Substitutions in a nanobody modelled against a DUF503 protein

The target is a DUF503 domain-containing protein from unclassified Armatimonadota.

Target sequence: MVIGLCTVELHLLESFSLKDKRRVLQSLMMRIRNRYNVSVTEVDHQNDWTRATVGIACVCTTSRLATQTLNHIINLIEHEPRVMIEDCSVEML

Starting nanobody: QVQLVESGGGLVQAGGSLRLSCAASGSDSPVRLMGWYRQAPGKQRELVAAITSKMRIKYADSVKGRFTLSRDNAKNTVYLQMNSLKPEDTAVYYCNVYYDEPYWGQGTQVTVSS

Predicted structure:
């Protein structure tokens, strides 16, 4: 059993309020939850409308499957036009 | 105090090229995101291209393949090479730089004539 943890630092490219940011983030996180069996939530910068830190965790049988799942999610985030990844990190626990 | 120095812009015929640059100074924090937005008369400001300190780049669909964004981290300077310019690219172009919050340049006019 492996726990994959991904931490993603995001820029909100066209957000002009916390309401705009939350709409974008909730939409993105819901798409992730609907497609992947993972936990996803905003873990820092909740009061900053121009950035967010999102945590993503999965429980998998192997490190290869965990890495594959997290890479697919990172790619989904890369294709979201309203955000941009500043940095991301992946750990196997 | 953060300062942005924009250069480039001007009038060019369709099919021509321009190069914009923007140098950021005045902060002890590393520059995270740099990029360009544009605003045409009667339209909202829109993203053109943005680049992170780790060289991740995003382009608006309307400029992909024609514009190239780059940055020099040592000089905290972002460059926008605009090729194959079209009249639709006519706008005021704004440098955007992000440390812990966004800062905006004064804007530079780009005019593409047919």
């Amino acid at each position: 059993m492996v726990i994959g943890l991904c931490t993603v630092e995001l820029h909100l490219l066209e957000s002009f309020s916390l309401k705009d940011k939350r709409r974008v983030l909730q939409s993105l996180m819901m798409r992730i939850r609907n497609r992947y069996n993972v936990s996803v939530t905003e873990v820092d910068h909740q009061n900053d409308w121009t950035r967010a830190t999102v945590g993503i965790a999965c429980v998998c049988t192997t490190s290869r499957l965990a890495t594959q799942t997290l890479n697919h999610i990172i790619n989904l985030i890369e294709h979201e036009p309203r955000v941009m990844i500043e940095d991301c990190s992946v750990e196997m626990l | 105090q953060v300062q942005l120095v924009e250069s480039g812009g001007g009038l060019v015929q369709a099919g021509g090229s321009l190069r914009l640059s923007c140098a950021a100074s005045g902060s002890d924090s590393p520059v995270r995101l740099m990029g360009w937005y544009r605003q045409a008369p009667g339209k909202q400001r829109e993203l053109v291209a943005a680049i992170t300190s780790k060289m991740r780049i995003k382009y608006a669909d309307s400029v992909k393949g024609r514009f190239t964004l780059s940055r020099d981290n040592a000089k905290n300077t972002v460059y926008l090479q605009m090729n194959s310019l079209k009249p639709e690219d006519t706008a005021v172009y704004y440098c955007n730089v992000y440390y812990d919050e966004p800062y905006w340049g004064q804007g530079t006019q780009v005019t593409v004539s047919s």

The structures and effects described here come from a computational model and have not been verified by experiment.

The first mutant carries T52Y in the nanobody's CDR2 (residues are numbered sequentially along each chain). The original threonine rests against M84 and E86 on a target strand. This mutant is predicted to bind far more weakly than the starting design, and the model cannot place it reliably. A tyrosine ring probably needs more room than this site offers.

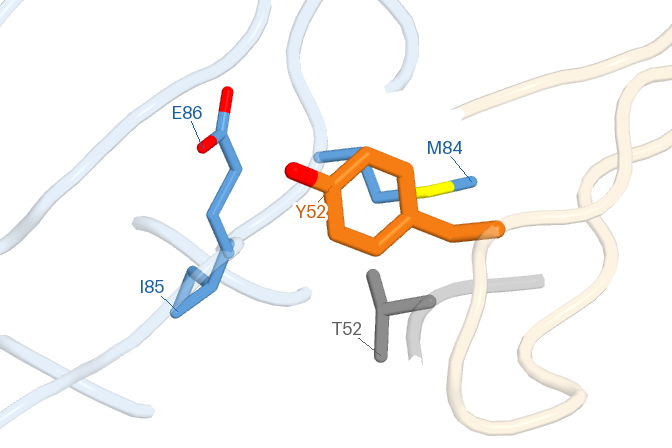
T52Y near target M84, I85 and E86, with the old side chain in gray, the new one in orange and target residues in blue. Here and below, any dashes link polar atoms that lie close in one sampled model; the text goes by what most predictions agree on, which may be fewer bonds.

The next mutant combines A50G and K58D, both in CDR2. A50 only grazes target M84, while K58 packs against it and hydrogen-bonds to the target backbone at E80 and V83. By the score, the pair is far inferior to the starting design. No dependable binding arrangement emerges, and this mutant alone cannot show which substitution is responsible.

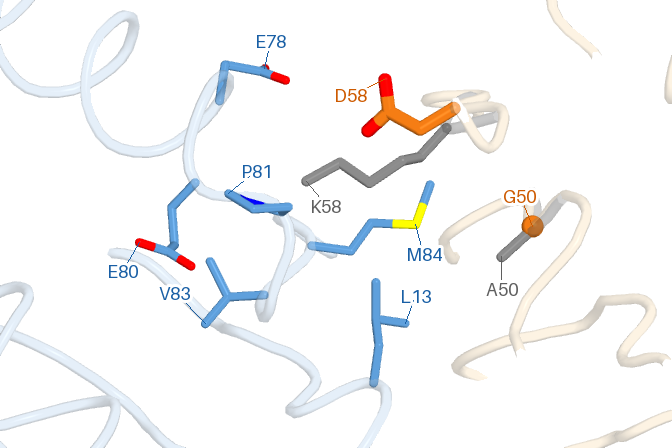
K58D and A50G laid onto the earlier pose, near target E80, V83 and M84.

K58D is then made by itself, replacing the lysine that reaches the target backbone. Predicted binding is again far weaker, with no settled pose, so this substitution suffices to explain the previous result. Lysine can donate hydrogen bonds to backbone carbonyls. Aspartate is shorter, cannot donate them, and is probably repelled by the target's nearby E78 and E80.

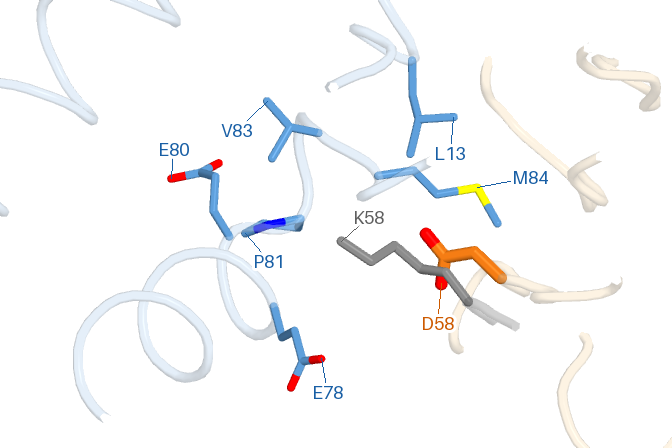
K58D beside target E78, E80, V83 and M84.

R56S replaces a CDR2 arginine that forms a salt bridge with target E78 and lies against I85. The mutant is predicted to bind more tightly and becomes the best design so far. Serine merely brushes target M84, and the nanobody's P102 loses its packing on target T50. These contacts do not explain the gain, although an exposed salt bridge may repay little of the cost of immobilizing a long side chain.

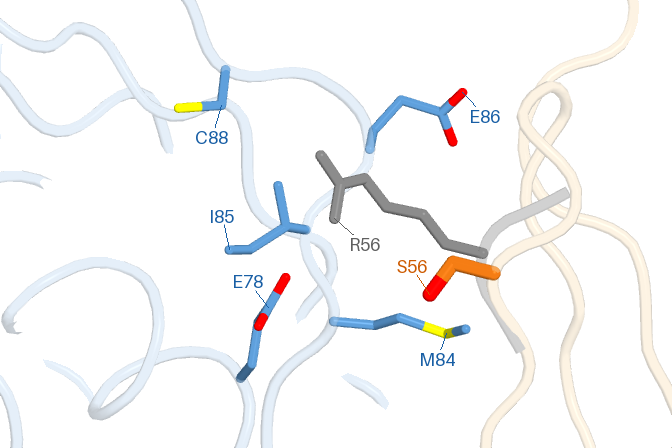
R56S near target E78, M84 and I85.

With S56 retained, R32P in CDR1 is paired with S53T in CDR2. R32 forms a salt bridge with target E9 and packs on E86, close to the like charge of R51; S53 hydrogen-bonds to the same E86. This mutant is inferior by the score. Proline makes only glancing contact with target H11 and E86, and threonine has no lasting partner. The nanobody's Y98 gains a hydrogen bond to target D48, but this apparently cannot offset the combined losses.

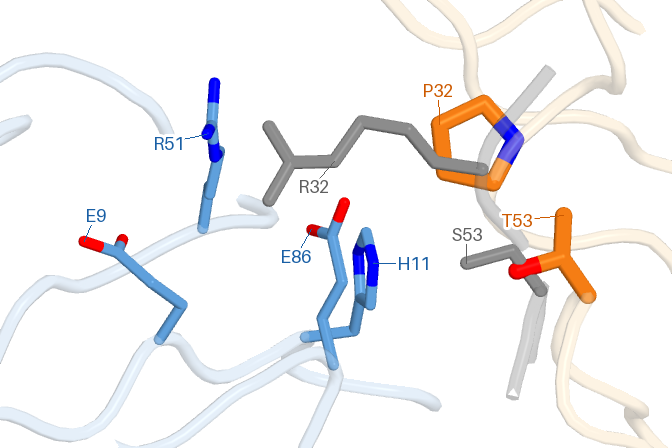
R32P and S53T with target E9, H11, R51 and E86.

Y98N exchanges a CDR3 tyrosine that lies against target H11 and T50. Predicted binding is essentially unchanged, and the tyrosine stays. Asparagine hardly reaches either residue, suggesting that the ring's packing brings little net benefit in this design.

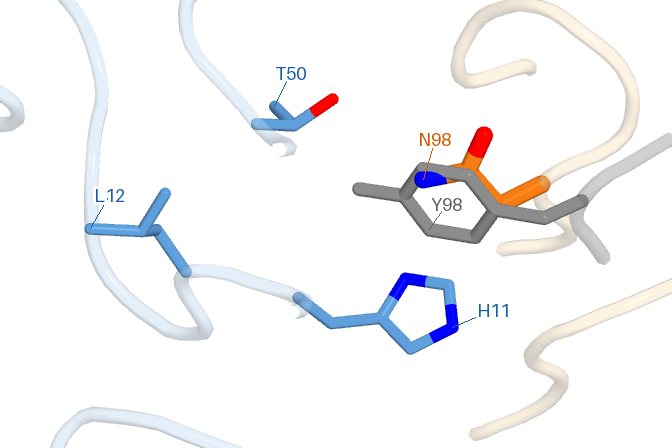
Y98N beside target H11 and T50.

R32S and K58I together replace the arginine paired with target E9 and the lysine bonded to the backbone of target E80 and V83. The model predicts far weaker binding than for the best design so far and finds no trustworthy pose. Two positive charges and their polar contacts disappear at once, so either substitution could be the cause.

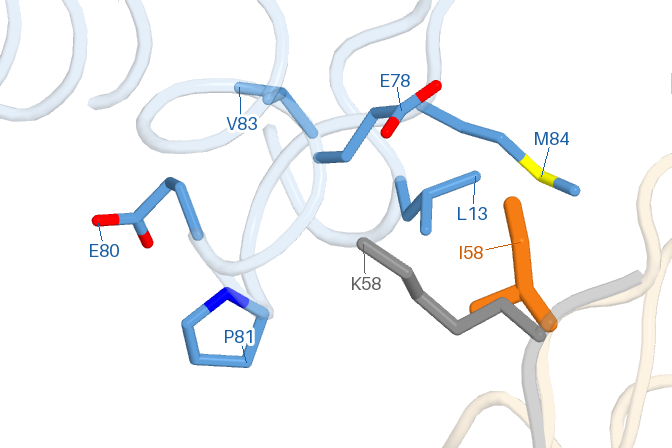
K58I laid onto the earlier pose, near target E80, V83 and M84.

E101G alters a CDR3 glutamate that has no persistent contact with the target. The mutant is about level by the score and is not carried forward. Glycine has no steady partner either. Elsewhere, Y98 gains a hydrogen bond to target D48 while framework L47 loses its backbone hydrogen bond to target E14, changes that may roughly cancel.

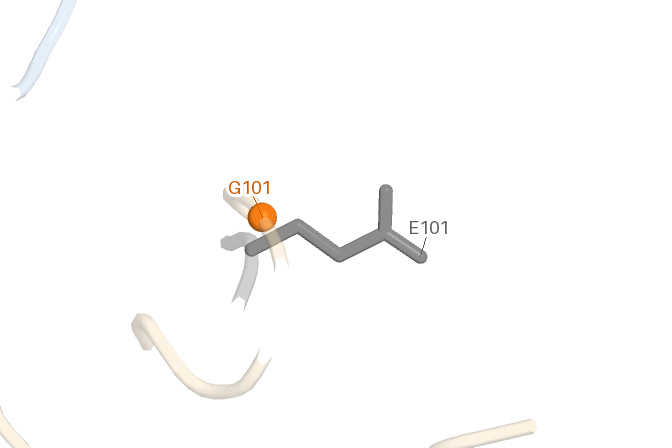
E101G, with no target residue close enough to be drawn.

T52I replaces the threonine that, in the best design so far, packs on target M84. This mutant is predicted to bind far more weakly. Isoleucine touches both M84 and E86, and the surrounding contacts shift: the nanobody's R32 moves its salt bridge from target E9 to E86, and S53 loses its hydrogen bond to E86. As with tyrosine, a larger, less polar side chain seems to fit poorly beside this glutamate.

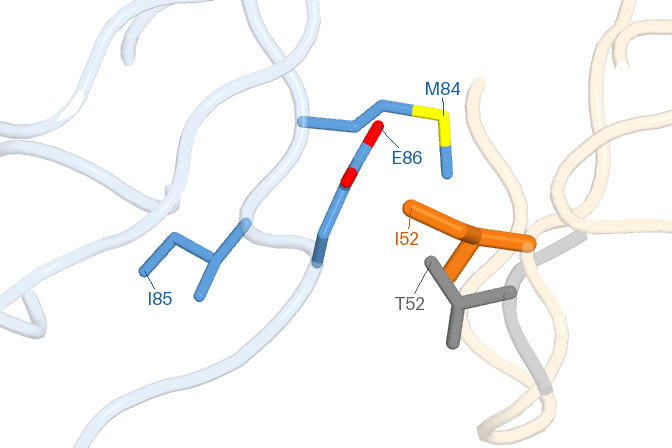
T52I against target M84, I85 and E86.

In CDR1, L33Y changes a leucine that rests on target H11. The result is far inferior by the score, and its position on the target is uncertain. The space bordered by target H11, L13, M84 and E86 is probably too confined for a long, rigid side chain with a polar tip.

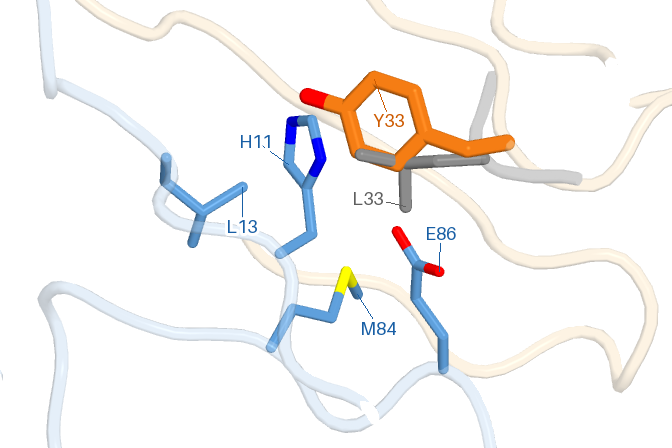
L33Y among target H11, L13, M84 and E86.

P102Y replaces a CDR3 proline that now only skims target T50. Binding is predicted to be weaker than for the best design so far. The tyrosine nevertheless packs on target H11 and T50 and hydrogen-bonds to H11 and the T50 backbone. Meanwhile, the nanobody's L47 and S53 lose their hydrogen bonds to target E14 and E86. Accommodating the ring may shift the interface, or the loop may miss the rigidity of proline.

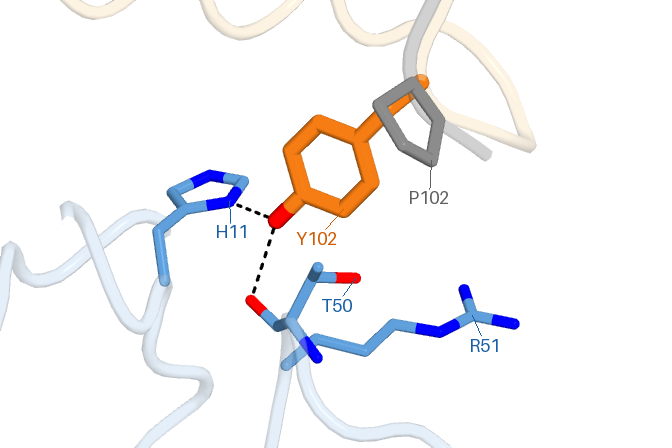
P102Y near target H11, T50 and R51.

L33V and S53R are introduced together, replacing the leucine on target H11 and the serine bonded to target E86. The pair is superior by the score and joins R56S in the best design so far. Valine packs on both H11 and E86, whereas the new arginine finds no regular partner. The nanobody's R32 trades its salt bridge with target E9 for one with E86 and packs on R51, and framework Y37 moves its hydrogen bond from the target backbone at L13 to E14. The smaller valine may let the surfaces settle together, but neither substitution is tested alone.

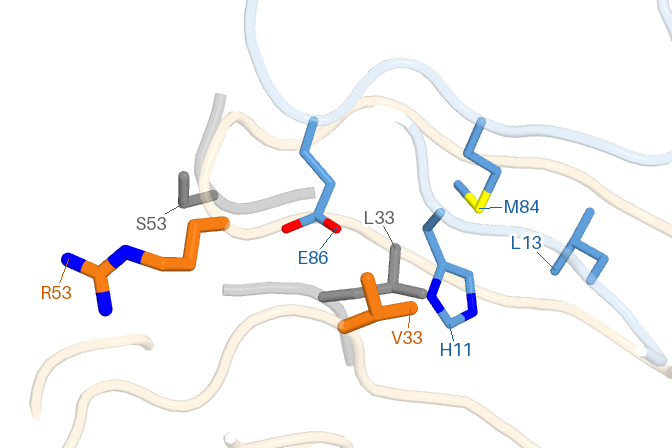
L33V and S53R with target H11, L13, M84 and E86.

V33Q then replaces the valine lying against target H11 and E86. Predicted binding becomes far weaker, and no convincing pose is found. Glutamine, like tyrosine, is longer and more polar than valine or leucine, which suggests that this site prefers a compact aliphatic side chain.

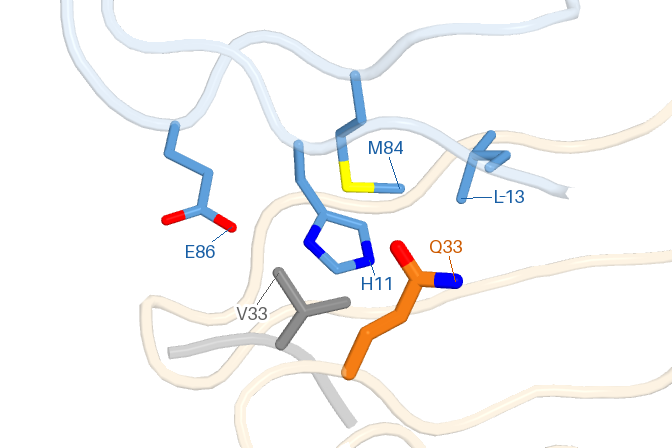
V33Q among target H11, L13, M84 and E86.

R32K changes the arginine that now hydrogen-bonds to target H11, packs on R51 and E86, and forms a salt bridge with E86. By the score it is far inferior to the best design so far. Lysine still touches E86 and remains near the positive R51, but loses the salt bridge, the hydrogen bond and the packing on R51. Charge alone seems insufficient: arginine's flat guanidinium group can bond in several directions and even stack against another arginine.

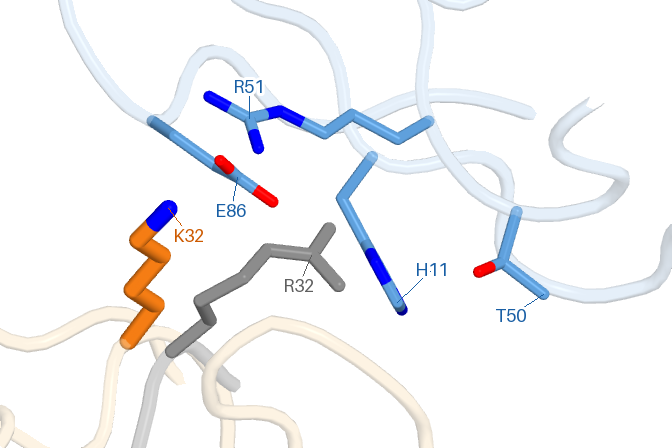
R32K near target H11, R51 and E86.

Y98N is made again, now alongside V33 and R53, with the tyrosine still lying against target H11 and T50. This time the mutant is predicted to bind more tightly, and it becomes the best design so far. Asparagine packs on H11 alone. In the framework, Y37 returns from target E14 to L13, where it packs and hydrogen-bonds to the backbone, and W104 gains contact with target F16. Removing the ring may allow this reseating, a benefit that seems to depend on the other substitutions present.

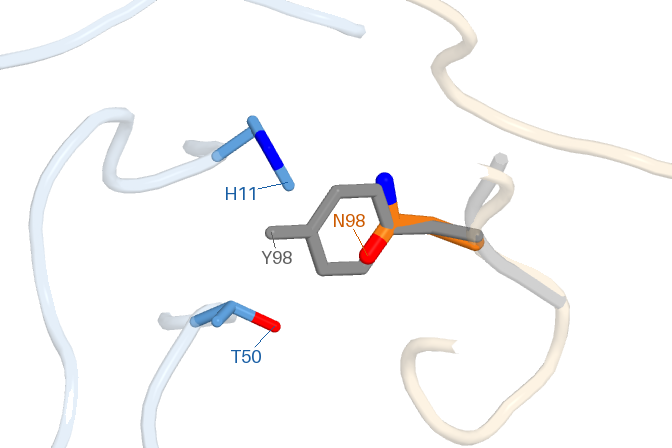
Y98N with target H11 and T50.

K58W is combined with D100W in CDR3. K58 packs on target L13 and M84 while keeping its backbone hydrogen bonds, and D100 forms a salt bridge with target R51. The double mutant is far inferior by the score and cannot be positioned with confidence. Bulky rings replace two charged groups with specific partners, and their separate effects remain unknown.

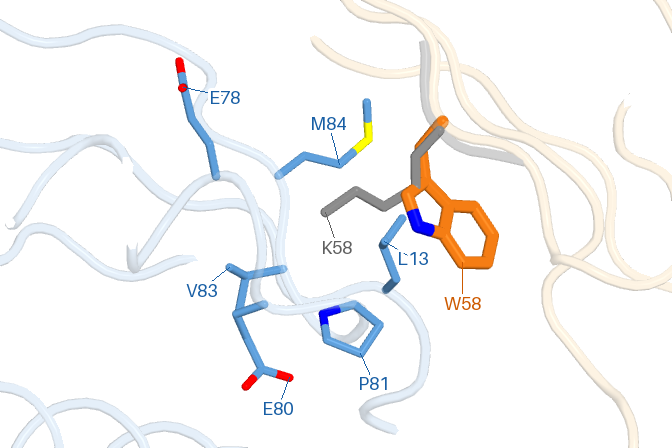
K58W laid onto the earlier pose, near target L13, E80, V83 and M84.

R32D reverses the charge of the residue that packs on target R51 and forms a salt bridge with E86. The mutant is predicted to bind far more weakly than the best design so far. Aspartate makes only faint contact with target H11, the nanobody's V33 leaves E86, and Y37 leaves L13. Although a negative charge might seem suited to R51, this short side chain does not pair with it and is probably repelled by E86.

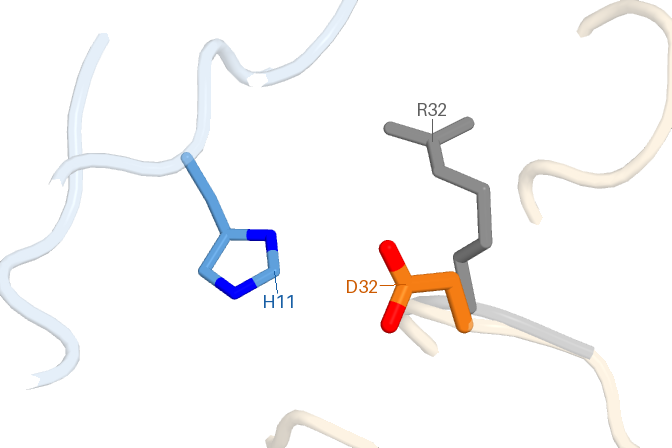
R32D near target H11, with the old binder laid onto the new pose.

The best design overall carries L33V, S53R, R56S and Y98N. It is predicted to bind far more tightly than the starting nanobody, and its interface is modelled with confidence.

Final nanobody: QVQLVESGGGLVQAGGSLRLSCAASGSDSPVRVMGWYRQAPGKQRELVAAITRKMSIKYADSVKGRFTLSRDNAKNTVYLQMNSLKPEDTAVYYCNVNYDEPYWGQGTQVTVSS

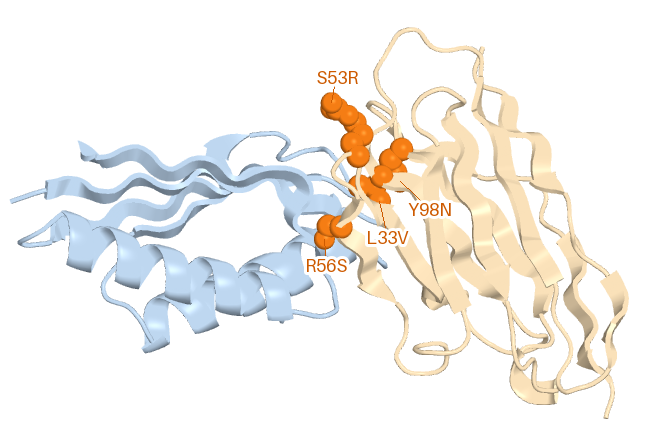
The final complex, with the target in pale blue, the nanobody in pale orange and the side chains that differ from the start as orange spheres.

The predictions favor a binder that covers the target's strand residues H11, M84 and E86 with compact side chains and flanks them with well-placed charges. Position 32 favors arginine, bridging to target E86 and packing on R51. Position 58 favors lysine, reaching the target backbone at E80 and V83. Between them, position 33 suits a small aliphatic residue such as valine, and position 52 suits threonine. Serine is preferred to arginine at 56, and asparagine helps at 98 once V33 and R53 are present.

In the final model, the nanobody's K54 and D100 also pair with target D87 and R51, while framework Y37, L47 and W104 hold the target loop at L13, E14 and F16, although no mutant isolates their contributions. The predictions disfavor long polar or aromatic side chains at 33, larger ones at 52, negative charge at 32 or 58, and even lysine in place of R32. Extra contacts, such as those of tyrosine at 102, do not by themselves improve predicted binding.